# Side-chain swaps in an antibody Fv against signal recognition particle 19 kDa protein

The target was the signal recognition particle 19 kDa protein from Methanosphaera stadtmanae.

Target sequence: MKTIIWPTYINSEHSRGEGRKLSLEESVEEPKIREISQSLKKLKIQYVVEHNKSYPGSWWEKSGRVVVEQEDMTKLELLRAIAKNIKNSRNN

Starting antibody Fv, with each chain numbered sequentially: VH: QVQLVQSGAEVKKPGASVKVSCKGSGYKFTSYYTHWVRQAPGQRLEWIGEIGPAKGETKYNQKFKGRVTLTVDISASTAYMELSSLRSEDTAVYYCAREKPIYLLDIWGQGTLVTVSS VL: DVVMTQSPLSLPVTPGEPASISCRSSQSLLSFFGVDLLNWYLQKPGQSPQLLIYGASNRASGVPDRFSGSGSGTDFTLKISRVEAEDVGVYYCMQALEDPYTFGQGTKVEIK

Co-folded model of the target and the binder:
Amino acid sequence: MKTIIWPTYINSEHSRGEGRKLSLEESVEEPKIREISQSLKKLKIQYVVEHNKSYPGSWWEKSGRVVVEQEDMTKLELLRAIAKNIKNSRNN
Amino acid sequence: QVQLVQSGAEVKKPGASVKVSCKGSGYKFTSYYTHWVRQAPGQRLEWIGEIGPAKGETKYNQKFKGRVTLTVDISASTAYMELSSLRSEDTAVYYCAREKPIYLLDIWGQGTLVTVSS
Amino acid sequence: DVVMTQSPLSLPVTPGEPASISCRSSQSLLSFFGVDLLNWYLQKPGQSPQLLIYGASNRASGVPDRFSGSGSGTDFTLKISRVEAEDVGVYYCMQALEDPYTFGQGTKVEIK
């Protein structure tokens, strides 16, 4: 199963209308694509980074995206784990 | 249907090497890490190491570093463990296991008995 | 290495009675995402280990609800509410927070 992860999904600077999928408390400020991919590496989840992609509704911004192929976690579980790892990594 | 099938029992002399295979089926092999764990007679389970499915990245228990080599053959959906410079203390059942997120060994192979004796 | 200590090491049980197994770690197993990385396995006679409990308290697929896990940090417990004949074997706790992954000594559950 393919899951596409956009940085906006976990970005506390974005509204839910702009694509945020987590609560503000669970989200992180301006997450970077490398932070997302490093979180997936730590979780031992296989991923591919696609750097030149824009989120629908933000076509002018090439944030990139990460494509994940896994069957064990829901999308929300995965997004929460990534956001928690980014917060932990930023505090260390 | 998800299973790991290991190669058969081996009898080796001290100083030799052994290579145990572990074939995964019923799942996408390239999505999961494979781990190796052994159990000497009457002893607890002991982690040997892990190998990533796509790039073959490895981590080893330091106890075995220098003697153990983990590899994968993606086209055969098979992981391998090679242990060199065998000693009698290496007599054990060797298991492979699949790791699911987050860090659980959910499916185990049937085990391979390796006996090291003179 | 994280040291895992189980008690008791031998647990004879009358069928239908409860059983309780303790597992202690030499350091906290709480991960950065709020899950205790403590798993329980059962190795039945002549078989490979099978996963029972992950994340301290979550039952693996197909595991009967008579099995439950609890605890956090450094102290964990596996309970079997009513032991059945098929539950005999050696129970192991395992930590997955730090490399190398380490196991407890095992608790042999048997029918008396």
């Amino acid at each position: 199963m393919k899951t596409i992860i956009w940085p906006t999904y976990i970005n506390s600077e974005h509204s839910r209308g702009e694509g945020r999928k987590l609560s503000l408390e669970e989200s992180v400020e301006e997450p970077k694509i490398r932070e997302i991919s490093q979180s997936l590496k730590k979780l031992k989840i296989q991923y591919v980074v696609e750097h030149n992609k824009s989120y629908p509704g933000s076509w002018w911004e090439k944030s990139g995206r990460v494509v994940v192929e896994q069957e064990d976690m829901t999308k929300l579980e995965l997004l929460r784990a990534i956001a928690k790892n980014i917060k932990n990594s930023r505090n260390n | 249907q998800v299973q790991l099938v290991q190669s058969g029992a081996e009898v080796k002399k001290p100083g030799a090497s052994v290579k145990v295979s572990c074939k995964g089926s019923g799942y996408k092999f390239t999505s999961y890490y494979t781990h190796w764990v052994r159990q000497a007679p009457g002893q607890r389970l002991e982690w040997i190491g892990e190998i990533g499915p796509a790039k073959g990245e490895t981590k080893y228990n330091q106890k075995f570093k220098g003697r153990v080599t983990l590899t994968v053959d993606i086209s055969a959906s098979t992981a391998y463990m090679e242990l060199s410079s065998l000693r009698s203390e290496d007599t054990a059942v060797y298991y492979c296991a699949r790791e699911k997120p987050i860090y659980l060994l959910d499916i185990w192979g049937q085990g391979t008995l390796v006996t090291v004796s003179s | 290495d994280v040291v895992m200590t189980q008690s008791p090491l031998s647990l004879p049980v009358t069928p239908g009675e409860p059983a309780s197994i303790s597992c202690r770690s030499s350091q906290s197993l709480l991960s950065f995402f709020g899950v205790d990385l403590l798993n329980w396995y059962l190795q039945k006679p002549g078989q490979s280990p099978q996963l029972l409990i992950y994340g301290a308290s979550n039952r693996a697929s197909g595991v009967p609800d008579r099995f439950s896990g609890s605890g956090s940090g450094t102290d964990f417990t596996l309970k079997i509410s009513r032991v059945e004949a098929e539950d005999v074997g050696v129970y192991y706790c395992m930590q997955a927070l730090e490399d190398p992954y380490t196991f407890g000594q095992g608790t042999k559950v048997e029918i008396k």

All structures and binding effects described here were computed, and none was measured.

## Round 1

Glutamate in place of heavy Tyr32, with tyrosine in place of heavy Glu99, gave a large predicted loss. Heavy Tyr32 had hydrogen-bonded to target Asp72 and rested against it, whereas glutamate brought a like charge close. Heavy Tyr99 still touched target Lys44 but could not keep the salt bridge. Both swaps probably spoiled the charge pairing, and neither was kept.

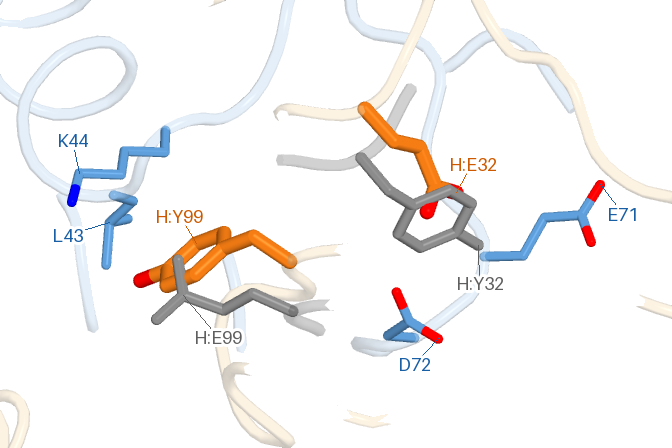
Tyrosine in place of heavy Glu99 and glutamate in place of heavy Tyr32, with old side chains gray, new ones orange and target residues, including Lys44 and Asp72, blue. The close-ups each come from a single predicted structure, whose polar contacts are dashed; the text counts only contacts that most of the models share.

## Round 2

The heavy chain received leucine in place of Ser31, phenylalanine in place of Tyr33 and arginine in place of Lys100. The modelled interface improved greatly, making this the best design so far.

Heavy Ser31 had only grazed the target, while leucine lay against target Glu69 and Glu71. Heavy Phe33 preserved the contact with target Lys44, and heavy Arg100 the salt bridge to target Asp72. Leucine may have helped by covering the glutamates' nonpolar stems, but its contribution was not isolated.

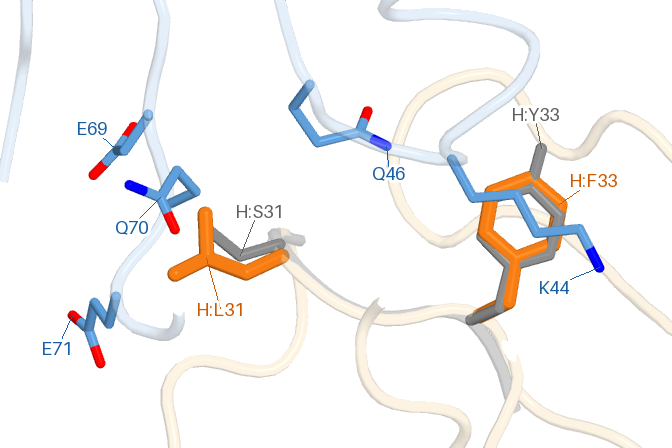
Leucine in place of heavy Ser31 and phenylalanine in place of heavy Tyr33, with target Lys44, Glu69 and Glu71.

## Round 3

With tyrosine in place of both heavy Glu50 and heavy Glu99, and arginine in place of heavy Pro101, the design was far inferior by the score and was dropped. The glutamates had formed salt bridges with target Lys44, which the tyrosines merely leaned against. Arginine retained proline's contact with target Asp72 and added hydrogen bonds, but heavy Tyr32 lost its hold there. Leaving target Lys44 without an acidic partner was a plausible cost.

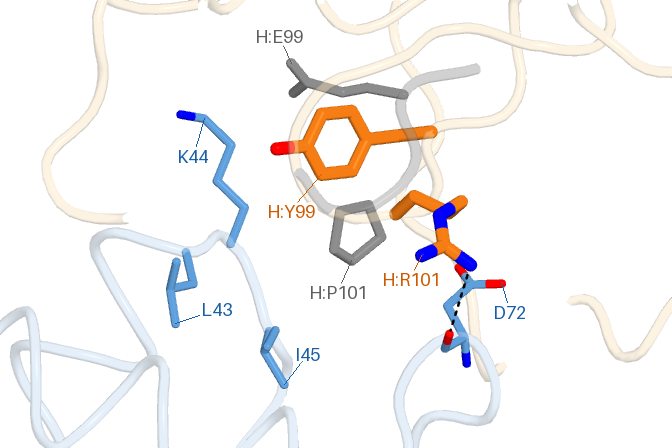
Arginine in place of heavy Pro101 and tyrosine in place of heavy Glu99, with target Lys44 and Asp72.

## Round 4

Isoleucine in place of heavy Thr34 and threonine in place of light Phe32 brought a slight predicted gain, and both were carried forward. Heavy position 34 made no lasting target contact in either form. Light Phe32 had spread across target Lys42, Lys84, Asn85 and Asn88. Threonine hydrogen-bonded to Lys42 and Asn85 and, through its backbone, to Asn88. A small polar residue seemed to suit this polar, helical surface better than a ring.

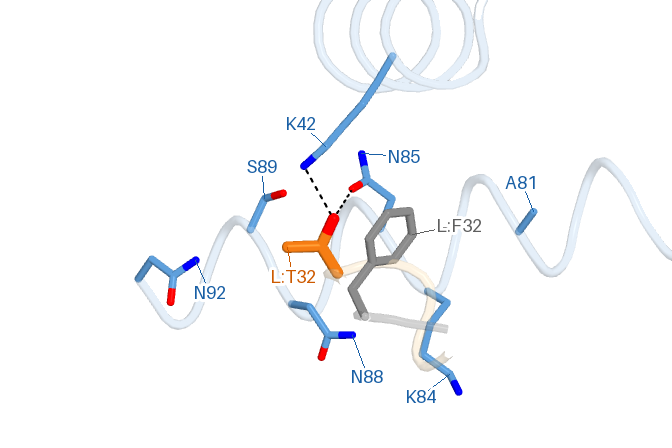
Threonine in place of light Phe32, with target Lys42, Asn85 and Asn88.

## Round 5

Histidine in place of heavy Phe33, paired with aspartate in place of light Asn58, was predicted to be neutral. Histidine lay against target Lys44 as phenylalanine had, suggesting that either ring could serve, and light position 58 still had no stable contact with the target. The best design so far stood.

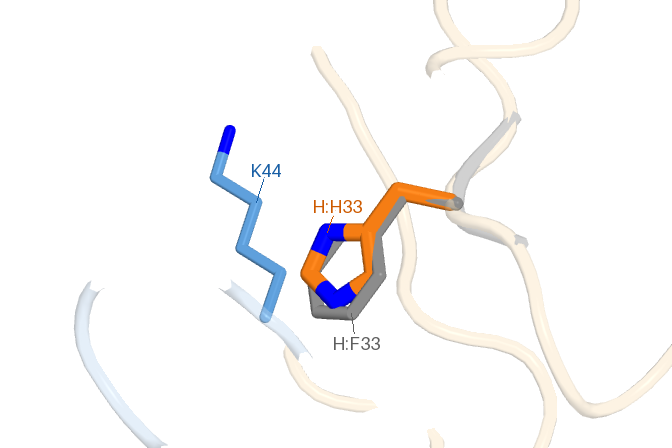
Histidine in place of heavy Phe33, with target Lys44.

## Round 6

Tyrosine in place of heavy Phe33 and glutamine in place of light Phe33 left the prediction about level and were not adopted. The heavy-chain ring still met target Lys44. Light Phe33 had covered target Lys42, Leu43, Ala81 and Asn85, whereas the glutamine residue hydrogen-bonded to Lys84, Asn85 and the Ala81 backbone. Neighbouring light Thr32 lost hydrogen bonds, perhaps cancelling those gains.

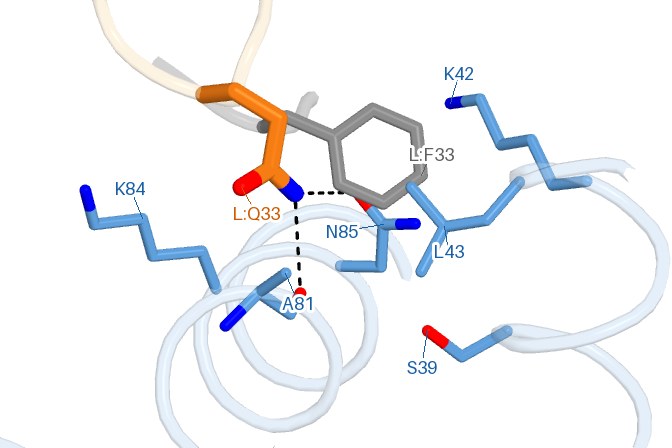
Glutamine in place of light Phe33, with target Ala81, Lys84 and Asn85.

## Round 7

The heavy chain took glutamine in place of Phe33, tyrosine in place of Glu50 and valine in place of Arg100. The modelled interface deteriorated slightly, and the swaps were discarded. Glutamine added a hydrogen bond to target Lys44, but tyrosine scarcely reached that lysine, where glutamate had made a salt bridge. Valine touched target Asp72 without arginine's charge. The new contacts may have only partly repaid the lost salt bridges.

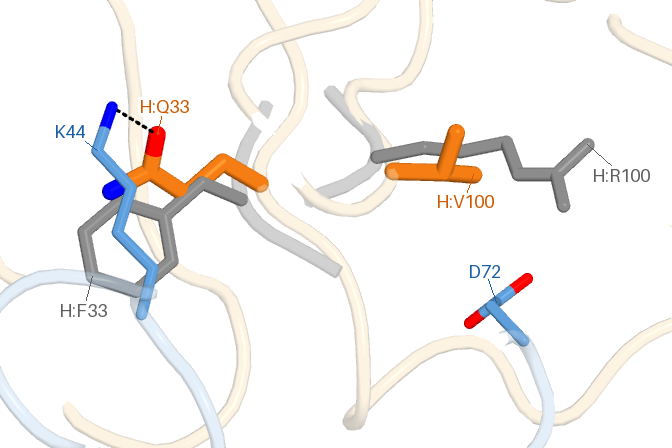
Glutamine in place of heavy Phe33 and valine in place of heavy Arg100, with target Lys44 and Asp72.

## Round 8

Histidine in place of heavy Tyr32, together with glutamate in place of light Thr32, was predicted to be deleterious and was set aside. The shorter histidine lost tyrosine's hydrogen bond to target Asp72 and hardly reached it. Glutamate stayed against target Asn88 but gave up threonine's hydrogen bonds, forming no salt bridge with target Lys42 in return. Either swap could have accounted for the decline.

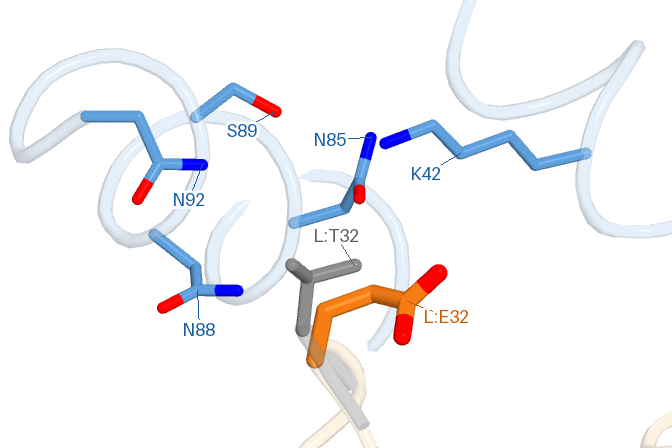
Glutamate in place of light Thr32, with target Lys42, Asn85 and Asn88.

## Round 9

Asparagine in place of light Thr32 and tyrosine in place of light Phe33 produced no clear predicted change, so neither was retained. Asparagine held target Asn85 and Asn88 through backbone hydrogen bonds but lacked threonine's bond to target Lys42. Tyrosine preserved the ring contacts and added a hydrogen bond to the backbone of target Ser39, in what looked like an even trade.

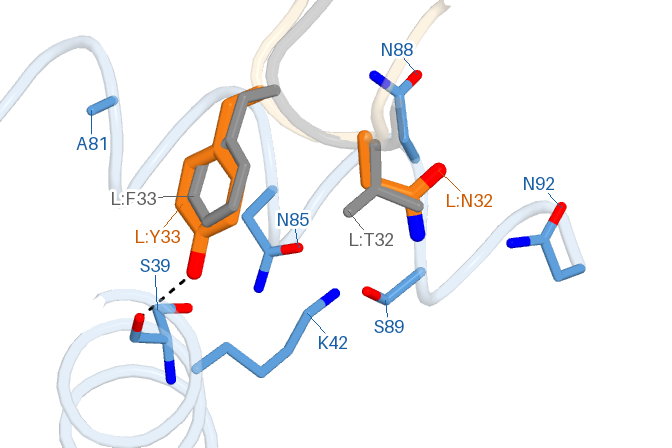
Tyrosine in place of light Phe33 and asparagine in place of light Thr32, with target Ser39, Asn85 and Asn88.

## Round 10

With tyrosine in place of light Phe33 and tryptophan in place of light Tyr101, the design was comparable by the score and went no further. Light Tyr33 again bonded to the backbone of target Ser39. Tryptophan only brushed target Lys44, to which light Tyr101 had hydrogen-bonded. These effects may have offset each other, or both may have been small.

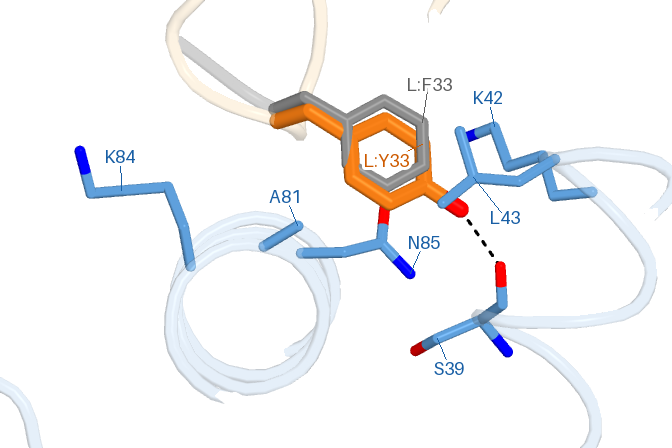
Tyrosine in place of light Phe33, with target Ser39, Lys42 and Leu43.

## Round 11

Histidine in place of heavy Thr30 and aspartate in place of light Gly34 were together predicted to be slightly beneficial, giving a new best design so far. Both old residues had made only glancing contact. Histidine now hydrogen-bonded to target Glu69, while heavy Lys28 moved its salt bridge from that residue to target Glu71. Aspartate lay against target Lys84 and hydrogen-bonded to target Asn88. Either set of polar contacts could have supplied the gain.

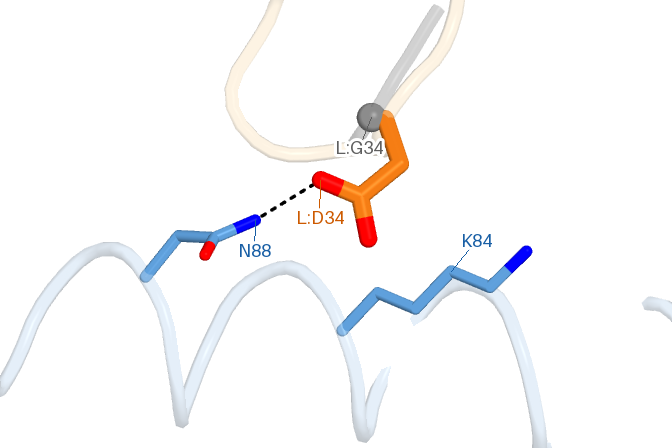
Aspartate in place of light Gly34, with target Lys84 and Asn88.

## Round 12

Threonine in place of heavy His30 and glutamine in place of heavy Tyr103 were neutral in the prediction and were not kept. Histidine's bond to target Glu69 disappeared, but heavy Lys28 returned to that glutamate, possibly compensating. Glutamine lost tyrosine's hydrogen bond to the target Lys42 backbone and most of its contact with target Lys44, suggesting that these contributed little.

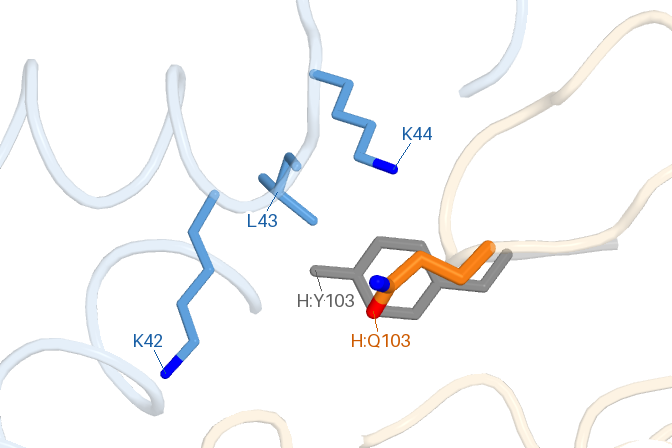
Glutamine in place of heavy Tyr103, with target Lys42, Leu43 and Lys44.

## Round 13

Asparagine in place of heavy His30 and alanine in place of heavy Glu50 yielded neither a predicted gain nor a loss, leaving the best design so far unchanged. Heavy Lys28 again paired with target Glu69 as histidine's bond vanished. Alanine removed a salt bridge to target Lys44, which was probably tolerable because heavy Glu99 still supplied an acidic partner.

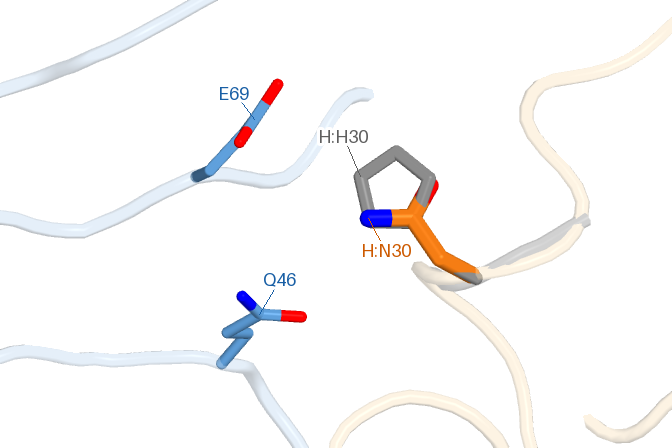
Asparagine in place of heavy His30, with target Gln46 and Glu69.

## Round 14

The heavy chain received threonine in place of His30 and leucine in place of Ile102. The modelled interface fared about the same, and the swaps were left behind. Heavy Lys28 once more took over target Glu69 from histidine. Leucine kept isoleucine's contact with target Leu43 and also reached target Met73, so either aliphatic shape appeared to fit this hydrophobic spot.

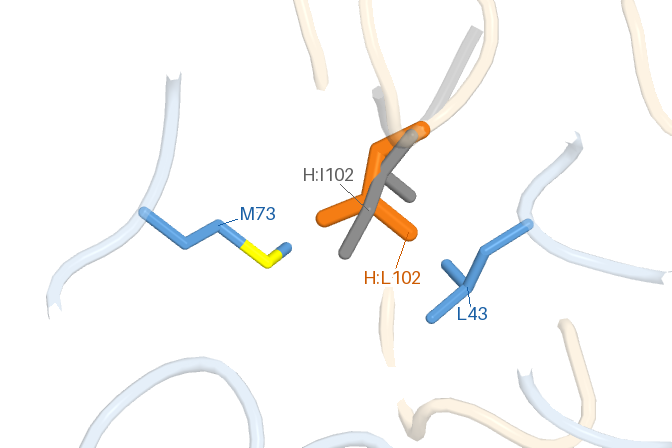
Leucine in place of heavy Ile102, with target Leu43 and Met73.

## Round 15

Lysine in place of heavy Tyr103, with glycine in place of light Asp34, was predicted to be neutral and was not adopted. Lysine gave up tyrosine's contacts and set a positive charge near target Lys44, while glycine lost aspartate's hold on target Lys84 and Asn88. The contacts did not explain why this cost so little.

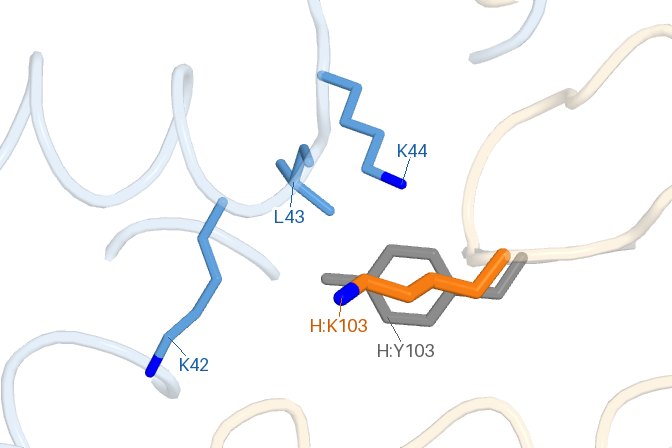
Lysine in place of heavy Tyr103, with target Lys42, Leu43 and Lys44.

## Round 16

Tyrosine in place of both heavy Phe33 and light Thr32 made the design inferior by the score, and it was dropped. Heavy Tyr33 still rested on target Lys44, as in the neutral round 6. Light Tyr32 hydrogen-bonded to target Asn85 but lost threonine's bonds to target Lys42 and Asn88. Heavy Pro101 and Ile102 also lost contact with target Ile45 and Leu43, respectively. Bulk at light position 32 was the likelier cause, in keeping with round 4.

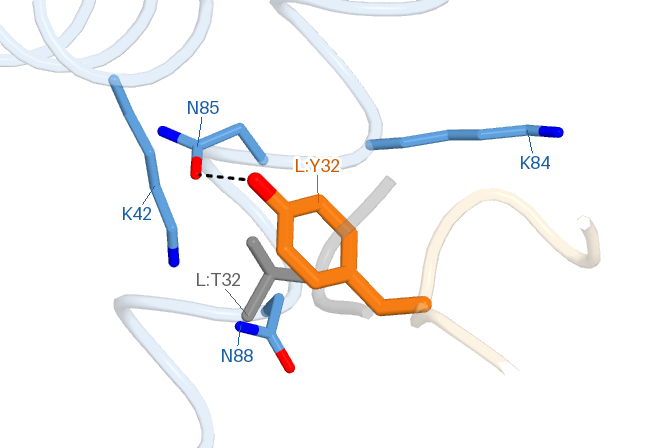
Tyrosine in place of light Thr32, with target Lys42, Lys84, Asn85 and Asn88.

## Round 17

Glutamine in place of heavy Phe33 and tryptophan in place of light Phe33 left predicted binding essentially unchanged, and neither was carried forward. Glutamine maintained the contact with target Lys44, implying that no ring was needed there. Tryptophan still covered target Lys42, Leu43 and Ala81, exchanging contact with target Asn85 for a hydrogen bond to the Ala81 backbone.

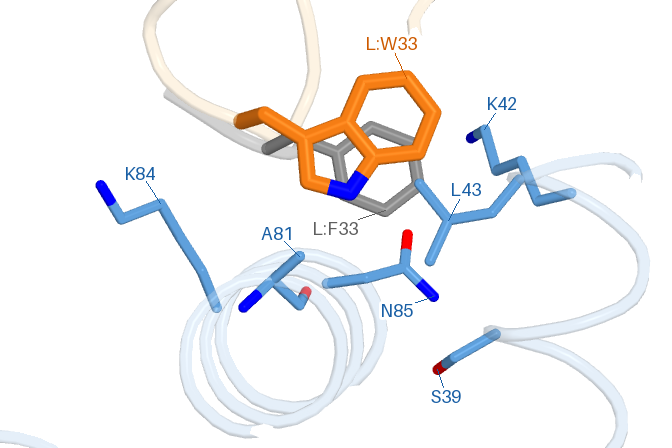
Tryptophan in place of light Phe33, with target Lys42, Leu43 and Ala81.

## The overall best design and what the predictions favored

The design from round 11 was the best overall and far superior to the start by the score. It carried heavy His30, Leu31, Phe33, Ile34 and Arg100, together with light Thr32 and Asp34, and its interface was predicted with confidence.

Final sequence: VH: QVQLVQSGAEVKKPGASVKVSCKGSGYKFHLYFIHWVRQAPGQRLEWIGEIGPAKGETKYNQKFKGRVTLTVDISASTAYMELSSLRSEDTAVYYCARERPIYLLDIWGQGTLVTVSS VL: DVVMTQSPLSLPVTPGEPASISCRSSQSLLSTFDVDLLNWYLQKPGQSPQLLIYGASNRASGVPDRFSGSGSGTDFTLKISRVEAEDVGVYYCMQALEDPYTFGQGTKVEIK

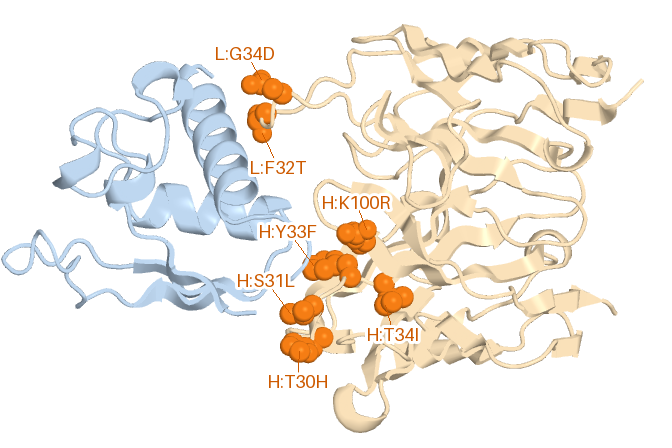
The whole final complex, with the target pale blue, the binder pale orange and side chains that differ from the start as orange spheres.

The predictions favored a heavy chain that complemented the target's charges. Target Lys44 was best served by glutamate at heavy 99, while heavy Glu50 appeared dispensable as long as Glu99 remained. Target Asp72 suited tyrosine at heavy 32 and a positive side chain at heavy 100. Target Glu69 and Glu71 were met by heavy Lys28, His30 and Leu31, the leucine having arrived with heavy Phe33 and Arg100 in the largest predicted gain.

On the light chain, the predictions favored a small polar residue at position 32, threonine or asparagine, against target Asn85 and Asn88. There was more freedom elsewhere: position 33 of either chain accepted several rings or glutamine, heavy 102 took isoleucine or leucine, and heavy 30, heavy 103 and light 34 showed no firm preference.

The changes to avoid were removing all acidic partners of target Lys44, putting glutamate or histidine at heavy 32, and putting a bulky ring or glutamate at light 32. Because every round combined swaps, these preferences for individual positions remained inferences from predicted binding.